Substitutions in an antibody Fv modelled against Anisakis simplex puromycin-sensitive aminopeptidase

The starting design was an antibody Fv directed at a segment of puromycin-sensitive aminopeptidase from Anisakis simplex. All structures and binding changes were computed by structure prediction, and none was measured.

Target sequence: MKDVKTLMSSWTKQMGFPLVSVQQTVDGNKRVLKLTQKRFIADGTADENNSVWQVPITASTSADPSVIKHRMLMKEREQEFVIEGVKPDEWLKVMM

Starting design: VH: EVQLVESGGGLVQPGGSLRLSCAASGFTILNAFIHWVRQAPGKGLEWVAYIYPFQGFTSYADSVKGRFTISADTSKNTAYLQMNSLRAEDTAVYYCAREVFTTSPHGGMDYWGQGTLVTVSS VL: DIQMTQSPSSLSASVGDRVTITCRASQSVYSGLAWYQQKPGKAPKLLIYSASTLQSGVPSRFSGSGSGTDFTLTISSLQPEDFATYYCQQNYDSPLTFGQGTKVEIK

Here is the predicted structure of the unmutated complex.
Amino acid sequence: MKDVKTLMSSWTKQMGFPLVSVQQTVDGNKRVLKLTQKRFIADGTADENNSVWQVPITASTSADPSVIKHRMLMKEREQEFVIEGVKPDEWLKVMM
Amino acid sequence: EVQLVESGGGLVQPGGSLRLSCAASGFTILNAFIHWVRQAPGKGLEWVAYIYPFQGFTSYADSVKGRFTISADTSKNTAYLQMNSLRAEDTAVYYCAREVFTTSPHGGMDYWGQGTLVTVSS
Amino acid sequence: DIQMTQSPSSLSASVGDRVTITCRASQSVYSGLAWYQQKPGKAPKLLIYSASTLQSGVPSRFSGSGSGTDFTLTISSLQPEDFATYYCQQNYDSPLTFGQGTKVEIK
């Protein structure tokens, strides 16, 4: 497990913040989340440092919106998570 | 190194109140789930509550809803359990425990304090 | 609430034995299950999370398996330091719930 120090270092020692894109695929009672991060740069210039953050990801569903059932750490530029127990007709709220 | 230290336990009469503290060091509680878990003498473990301070989410066991309140002061890196309307069945050792994010959707409580004893007796 | 039932409640075993403890959830918890070890007078220690992932620093003789409602903790070759009480816990849904515990004793 990455410790809390590594998580904090990725945020305090890198300039800017990540933009996280989420692609969601419904697979029965599963959701496949493909996450991609890149540095937010308002003027569109390239990220010369190839910045990668450790991003805590939480998710809740329409079955119980006030409960965080899913808690994942994004550590890579692109990363896939499989979330189980989400019905096809339920919404999934992904938070950072 | 990661440490959690509980304090605030003691003897209290039924109907009374007590506030437990969970002082954390070696990590920030802001980005962790902090749990309270209790264990009555000679009995098993019972989950009580958690807080995720970054987003302000809390959750409680049915047995304590409406009587207990979990909170956090991130500037002191400390979580609290306010226990009101205490009953004899609340008598237990109370542990605080950390859960951190993993690459799996479900983690575990990887560090625990030593526990603090709460005795509710006339 | 999801009820967790462990089996057996206690067992006696000798050093070197293979020990198997089971845990059943009253409804599916998918992979949201952890195993803890507790010795008298001490706080619990995390062994396994996410049903089968070994916690850092835990000896490889411990393993977890299962998903859904039926889960197993296995100690492949019991050591003297493994005599303890073991708890499963689902952390898929609130309220989080523990099994009643399994005490592993010296035969």

Binder residues are marked HC (heavy chain) or LC (light chain) and numbered sequentially along each chain. The HC supplied most of the starting interface. In CDR-H3, HC F101 lay across target P56, T58, R71, M72 and L73, HC E99 formed a salt bridge with target R71, and HC T102 paired backbones with target L73. HC F33, Y52, Q55 and F57 covered the neighbouring surface around target T58, I68 and M95. On the flank, LC Y30 and Y92 met target E84 and G85, and LC D93 formed a salt bridge with target K69. Each variant was built on, and compared with, the best design so far, termed the baseline.

Variant 1. HC Y52N was expected to weaken binding severely. The CDR-H2 tyrosine had rested against target T58, and with asparagine there was no reliable pose. A short polar amide probably could not replace the ring's packing surface. The baseline was unchanged.

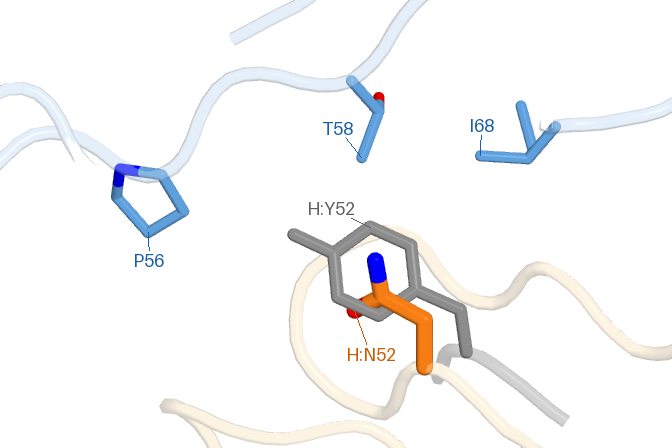
HC Y52N beside target P56, T58 and I68, with the old side chain in gray, the new one in orange and target residues in blue. In every panel, a dashed line is a polar contact in that particular model; the description keeps to bonds found in a majority of the models.

Variant 2. For binding to the target, HC Q55K was predicted to be beneficial. The CDR-H2 glutamine had hydrogen-bonded to target T58 and touched M95, whereas lysine bonded to the backbone of target M96. Its longer reach and positive charge may have suited this end of the target chain. HC Y50 also gained packing and a hydrogen bond with target R71, while HC F33 left target I68 and HC F57 left target S66. This variant became the baseline.

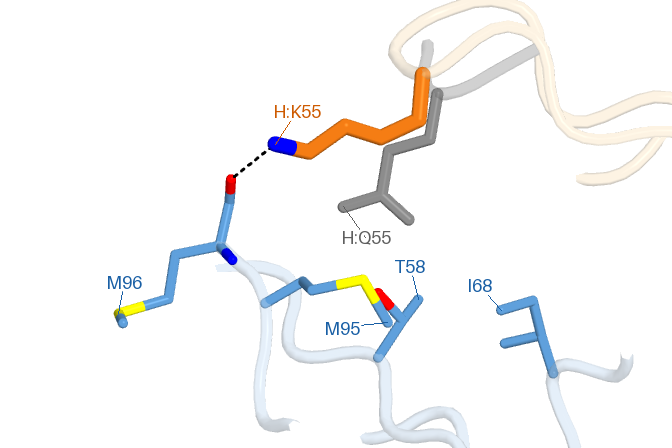
HC Q55K with target T58, I68, M95 and M96.

Variant 3. With HC Y50W, modelled binding fell below the baseline. Tryptophan at this CDR-H2 position packed against target I68 and R71 but lacked the tyrosine's hydrogen bond to R71. LC Y92 lost its bond to the target G85 backbone, and LC S94 came away from target V67, suggesting that the bulkier ring disturbed the fit of the adjacent LC. Tyrosine was retained.

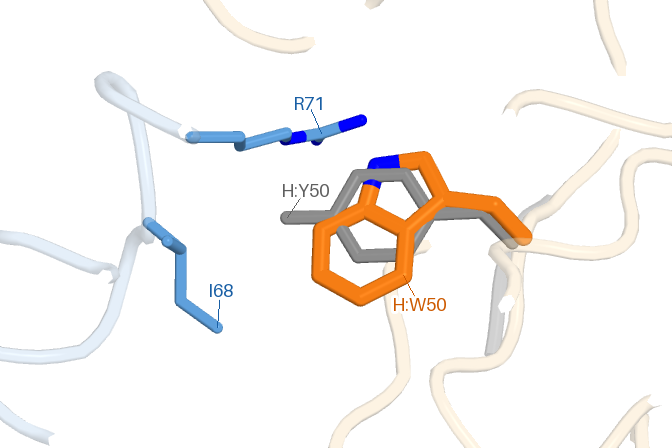
HC Y50W with target I68 and R71.

Variant 4. HC A32S + HC S104N was expected to leave binding about as it was. HC position 32 in CDR-H1 had no persistent target contact with either residue, and HC position 104 in CDR-H3 only grazed target R71 and M72 before and after. Both appeared too peripheral for these modest changes to matter, and neither was kept.

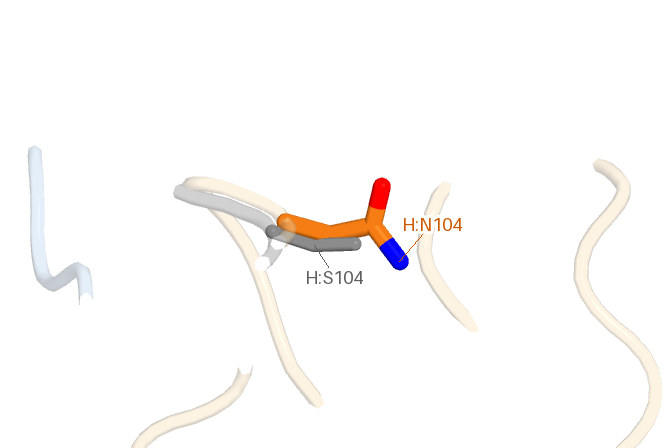
HC S104N, with no target residue near enough to be drawn.

Variant 5. In terms of predicted binding, HC Y52N + LC Y92F was strongly detrimental. The pair removed the HC ring on target T58 and the hydroxyl of LC Y92, a CDR-L3 residue that had packed against target K69 and bonded to the G85 backbone. No dependable pose emerged. Because HC Y52N had done the same alone, the effect of LC Y92F remained unknown. Both were discarded.

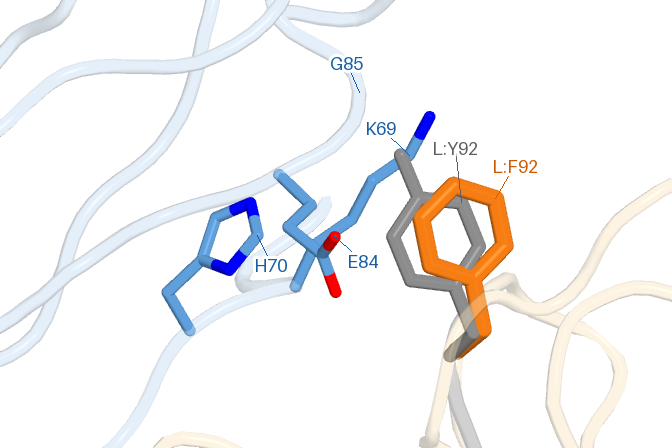
LC Y92F with target K69, H70, E84 and G85, the variant overlaid on the earlier design's pose.

Variant 6. With HC F57Y + HC F101L, computed binding stayed roughly level with the baseline. Tyrosine at HC 57 in CDR-H2 kept the contacts with target I68 and M95 and added packing and a hydrogen bond to T58. The smaller leucine at HC 101 held target P56, R71 and M72 but no longer reached T58 or L73. A gain may have offset a loss, although neither was tested alone. The baseline stood.

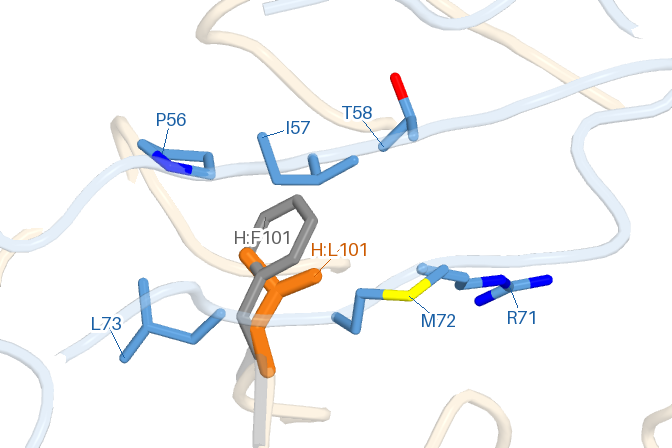
HC F101L with target P56, I57, T58, R71, M72 and L73.

Variant 7. HC F57K + HC H106Q was expected to reduce binding sharply. HC F57 had covered the hydrophobic target residues I68 and M95, and HC H106 in CDR-H3 had hydrogen-bonded to the target K69 backbone. The variant could not be placed with confidence. A charged lysine was plausibly a poor match for that nonpolar patch, but the histidine's loss may also have contributed. Neither was carried forward.

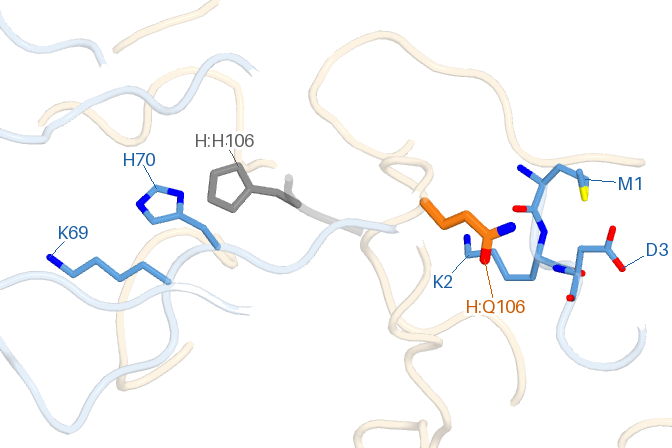
HC H106Q with target M1, K2, D3, K69 and H70, the variant overlaid on the earlier design's pose.

Variant 8. As far as target binding went, HC F33T + HC F54L was predicted to be highly detrimental. HC F33 in CDR-H1 had packed against target R71, while HC F54 in CDR-H2 had only brushed target M96. With both rings gone, no convincing pose was found. Losing the better-engaged HC F33 was the likelier cause, though this was not isolated. The pair was dropped.

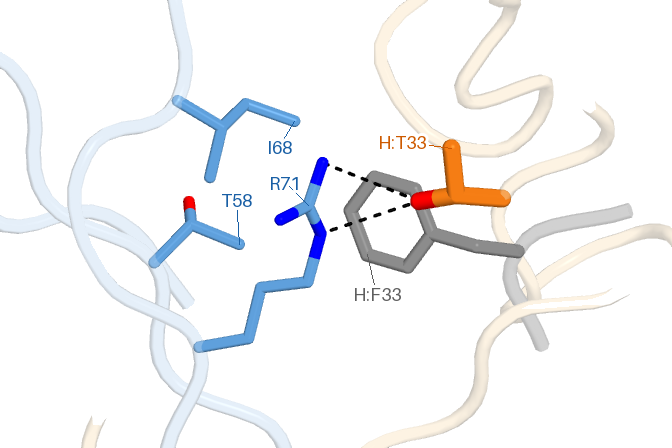
HC F33T with target T58, I68 and R71.

Variant 9. HC F33Y + HC F101Y put modelled binding far below the baseline. The phenylalanines had both contacted target R71, but the variant adopted a different pose. HC Y33 lay against target K87, P88 and D89 and hydrogen-bonded to the side chain and backbone of D89, which HC Y101 also touched. One or both added hydroxyls may have been hard to bury at the original site. The baseline was kept.

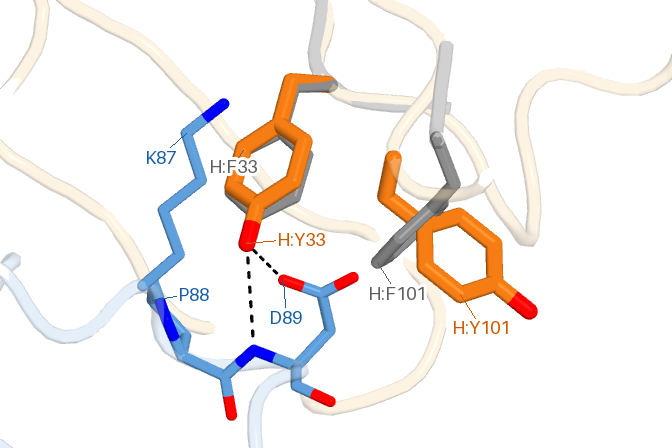
HC F33Y + HC F101Y with target K87, P88 and D89, the old binder overlaid on the new pose.

Variant 10. HC E99K + LC Y30F was expected to weaken binding greatly. HC E99 had formed the salt bridge with target R71, and LC Y30 in CDR-L1 had rested on target E84 and G85. The variant had no reliable pose. Reversing the charge opposite an arginine seemed a more probable cause than removing a hydroxyl, although the two were not separated. Neither was retained.

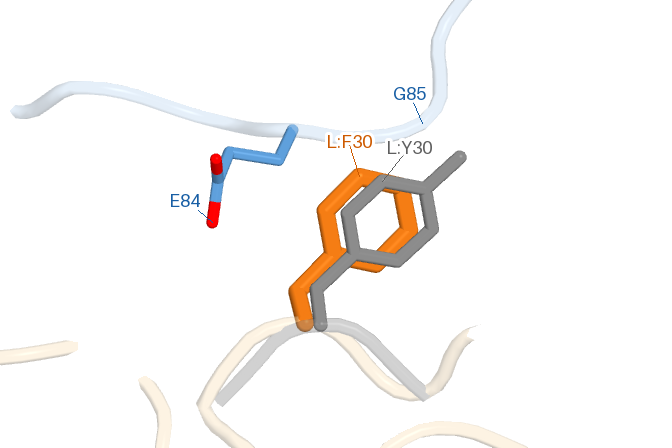
LC Y30F with target E84 and G85, the variant overlaid on the earlier design's pose.

Variant 11. For predicted binding, HC F33D + HC V100L was severely detrimental. HC F33 had lain against target R71, and HC V100 in CDR-H3 against target K2 and V4; afterwards, no pose was trustworthy. Aspartate could in principle pair with arginine, but it offered little packing surface, and the larger leucine may have crowded its surroundings. The baseline remained.

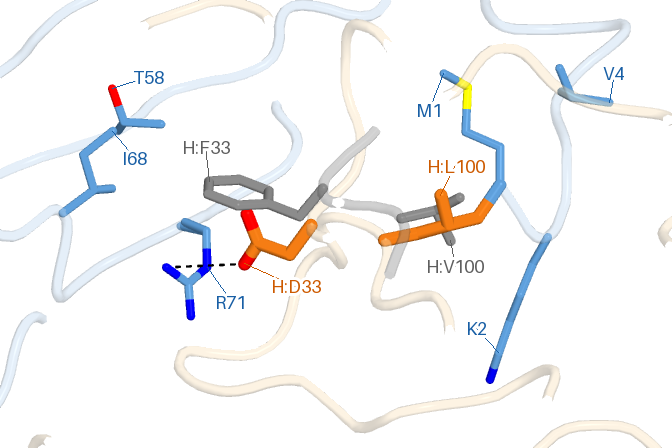
HC F33D + HC V100L with target M1, K2, V4, T58, I68 and R71.

Variant 12. With HC N31I + HC F101W, computed binding rose above the baseline. Isoleucine in CDR-H1 kept the asparagine's contact with target L7 but offered it a nonpolar surface. Tryptophan held target P56, R71, M72 and L73, gave up T58 and extended to L7. HC F33 picked up target T58, and LC Y92 gained a bond to the target E84 backbone. Better hydrophobic coverage of the target helix at L7 was a plausible explanation, with either substitution possibly responsible. Both entered the baseline.

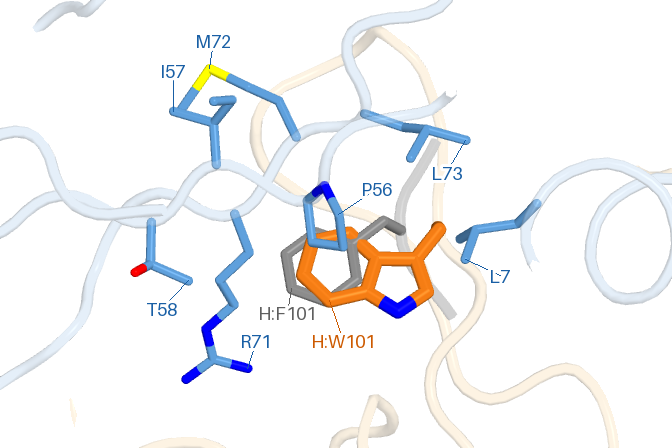
HC F101W with target L7, P56, I57, T58, R71, M72 and L73.

Variant 13. HC S104N was expected to have little effect on binding. Like serine, asparagine only skimmed target R71 and M72, and a new contact between HC R98 and target V4 brought no evident benefit. This agreed with variant 4 in suggesting a peripheral position. Serine was kept.

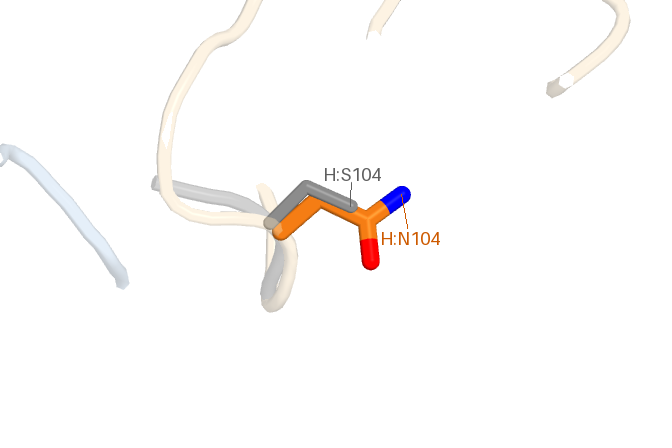
HC S104N, with no target residue within drawing range.

Variant 14. As regards binding the target, HC Y111D + LC Y30N was predicted to be roughly neutral. HC position 111, at the end of CDR-H3, made no lasting target contact in either form. LC N30 kept the tyrosine's contact with target E84 but lost G85, while neighbouring LC S31 gained hydrogen bonds to target E84. These may have compensated for the missing ring. The baseline was unchanged.

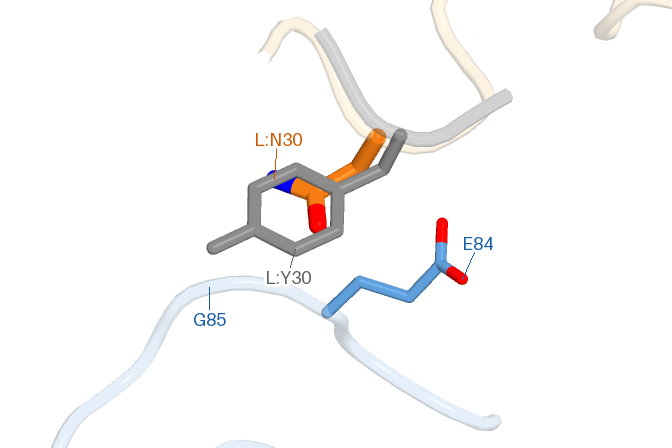
LC Y30N with target E84 and G85.

Variant 15. HC F33P + LC Y30M sent modelled binding well below the baseline, a large drop. HC F33 had packed against target T58 and R71, and LC Y30 against target E84 and G85; the variant gave no credible pose. Since the LC ring had been dispensable in variant 14, suspicion fell on proline, which removed the HC ring and may have strained CDR-H1. Both were discarded.

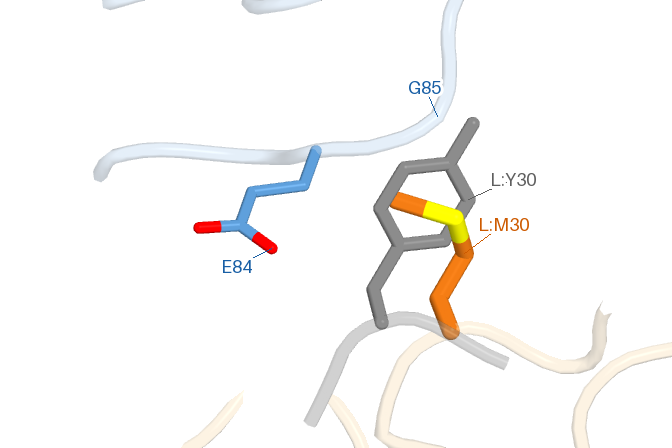
LC Y30M with target E84 and G85.

Variant 16. HC Y50T + HC V100G was expected to improve binding. Threonine gave up the tyrosine's packing and hydrogen bond with target R71, and neither new residue contacted the target steadily; HC V100 had already ceased to. HC F33, Y52 and K55 all gained contact with target I68. HC F57 left target M95, HC H106 lost its bond to the target K69 backbone, and LC D93 no longer sat near the like-charged target D64. Reduced bulk may have let the loops settle around target I68, consistent with variant 3, but neither substitution was isolated. The pair became part of the baseline.

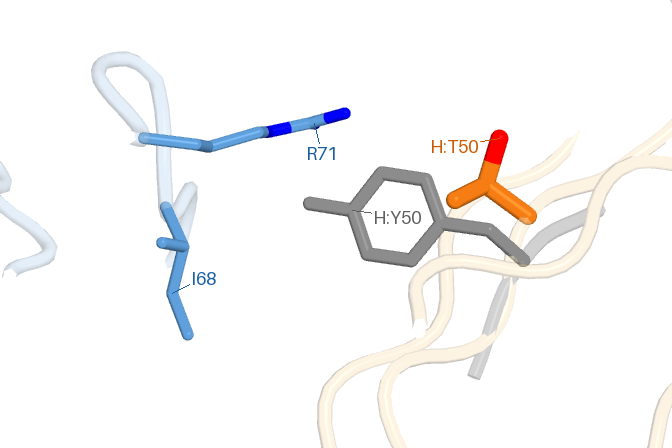
HC Y50T with target I68 and R71.

Variant 17. In terms of predicted binding, LC Y92R was detrimental. Arginine preserved the tyrosine's packing on target K69 and its bonds to the E84 and G85 backbones, and added a hydrogen bond to target H70. However, it placed a positive charge beside target K69, and HC P105 lost contact with target I83. Repulsion probably outweighed the extra bond. Tyrosine was retained.

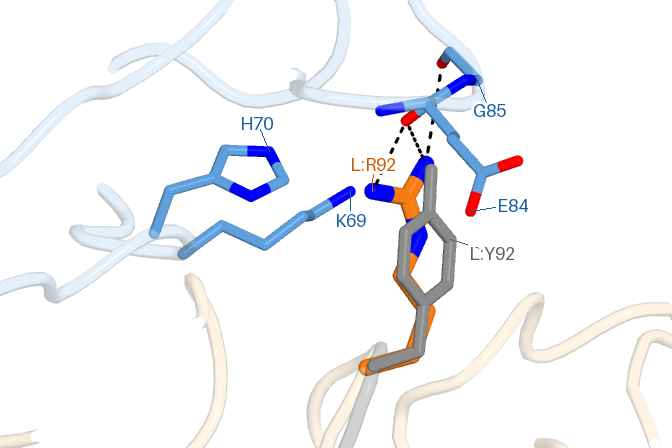
LC Y92R with target K69, H70, E84 and G85.

The best design overall was variant 16, which carried HC N31I + Y50T + Q55K + V100G + F101W and an unchanged LC. Its interface was modelled with confidence, and its predicted binding was far better than that of the starting design.

Final design: VH: EVQLVESGGGLVQPGGSLRLSCAASGFTILIAFIHWVRQAPGKGLEWVATIYPFKGFTSYADSVKGRFTISADTSKNTAYLQMNSLRAEDTAVYYCAREGWTTSPHGGMDYWGQGTLVTVSS VL: DIQMTQSPSSLSASVGDRVTITCRASQSVYSGLAWYQQKPGKAPKLLIYSASTLQSGVPSRFSGSGSGTDFTLTISSLQPEDFATYYCQQNYDSPLTFGQGTKVEIK

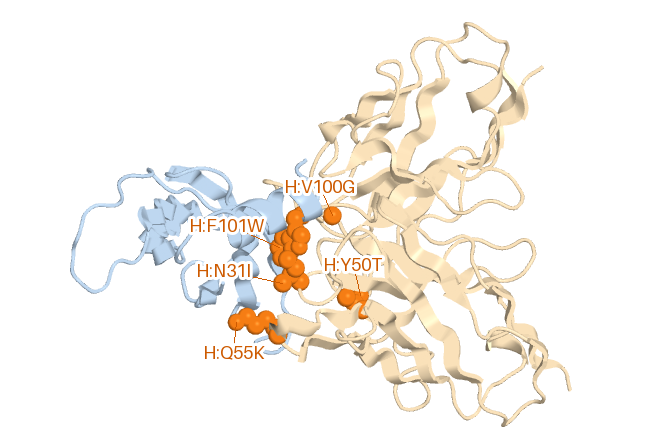
The whole final complex, with the target in pale blue, the binder in pale orange and side chains that differ from the start as orange spheres.

The predictions favored a binder that enclosed target R71 with an acid at HC 99, phenylalanine at HC 33 and a large hydrophobic residue at HC 101. Tryptophan there, together with isoleucine at HC 31, also covered the target helix at L7 and M8. They favored aromatic rings at HC 52 and 57 around target I68, lysine at HC 55 reaching the target M96 backbone, and small residues at HC 50 and 100, judged as a pair. HC T102 and P105 paired backbones with target L73 and R71, while neutral LC Y92 and acidic LC D93 suited target K69. HC 32, 104 and 111 and LC 30 tolerated the polar replacements tried.

On single substitutions, the predictions argued against asparagine at HC 52, tryptophan at HC 50 and arginine at LC 92. On paired substitutions only, they also argued against lysine at HC 57 or 99 and against replacing HC F33, since every variant that changed it lost the modelled binding mode.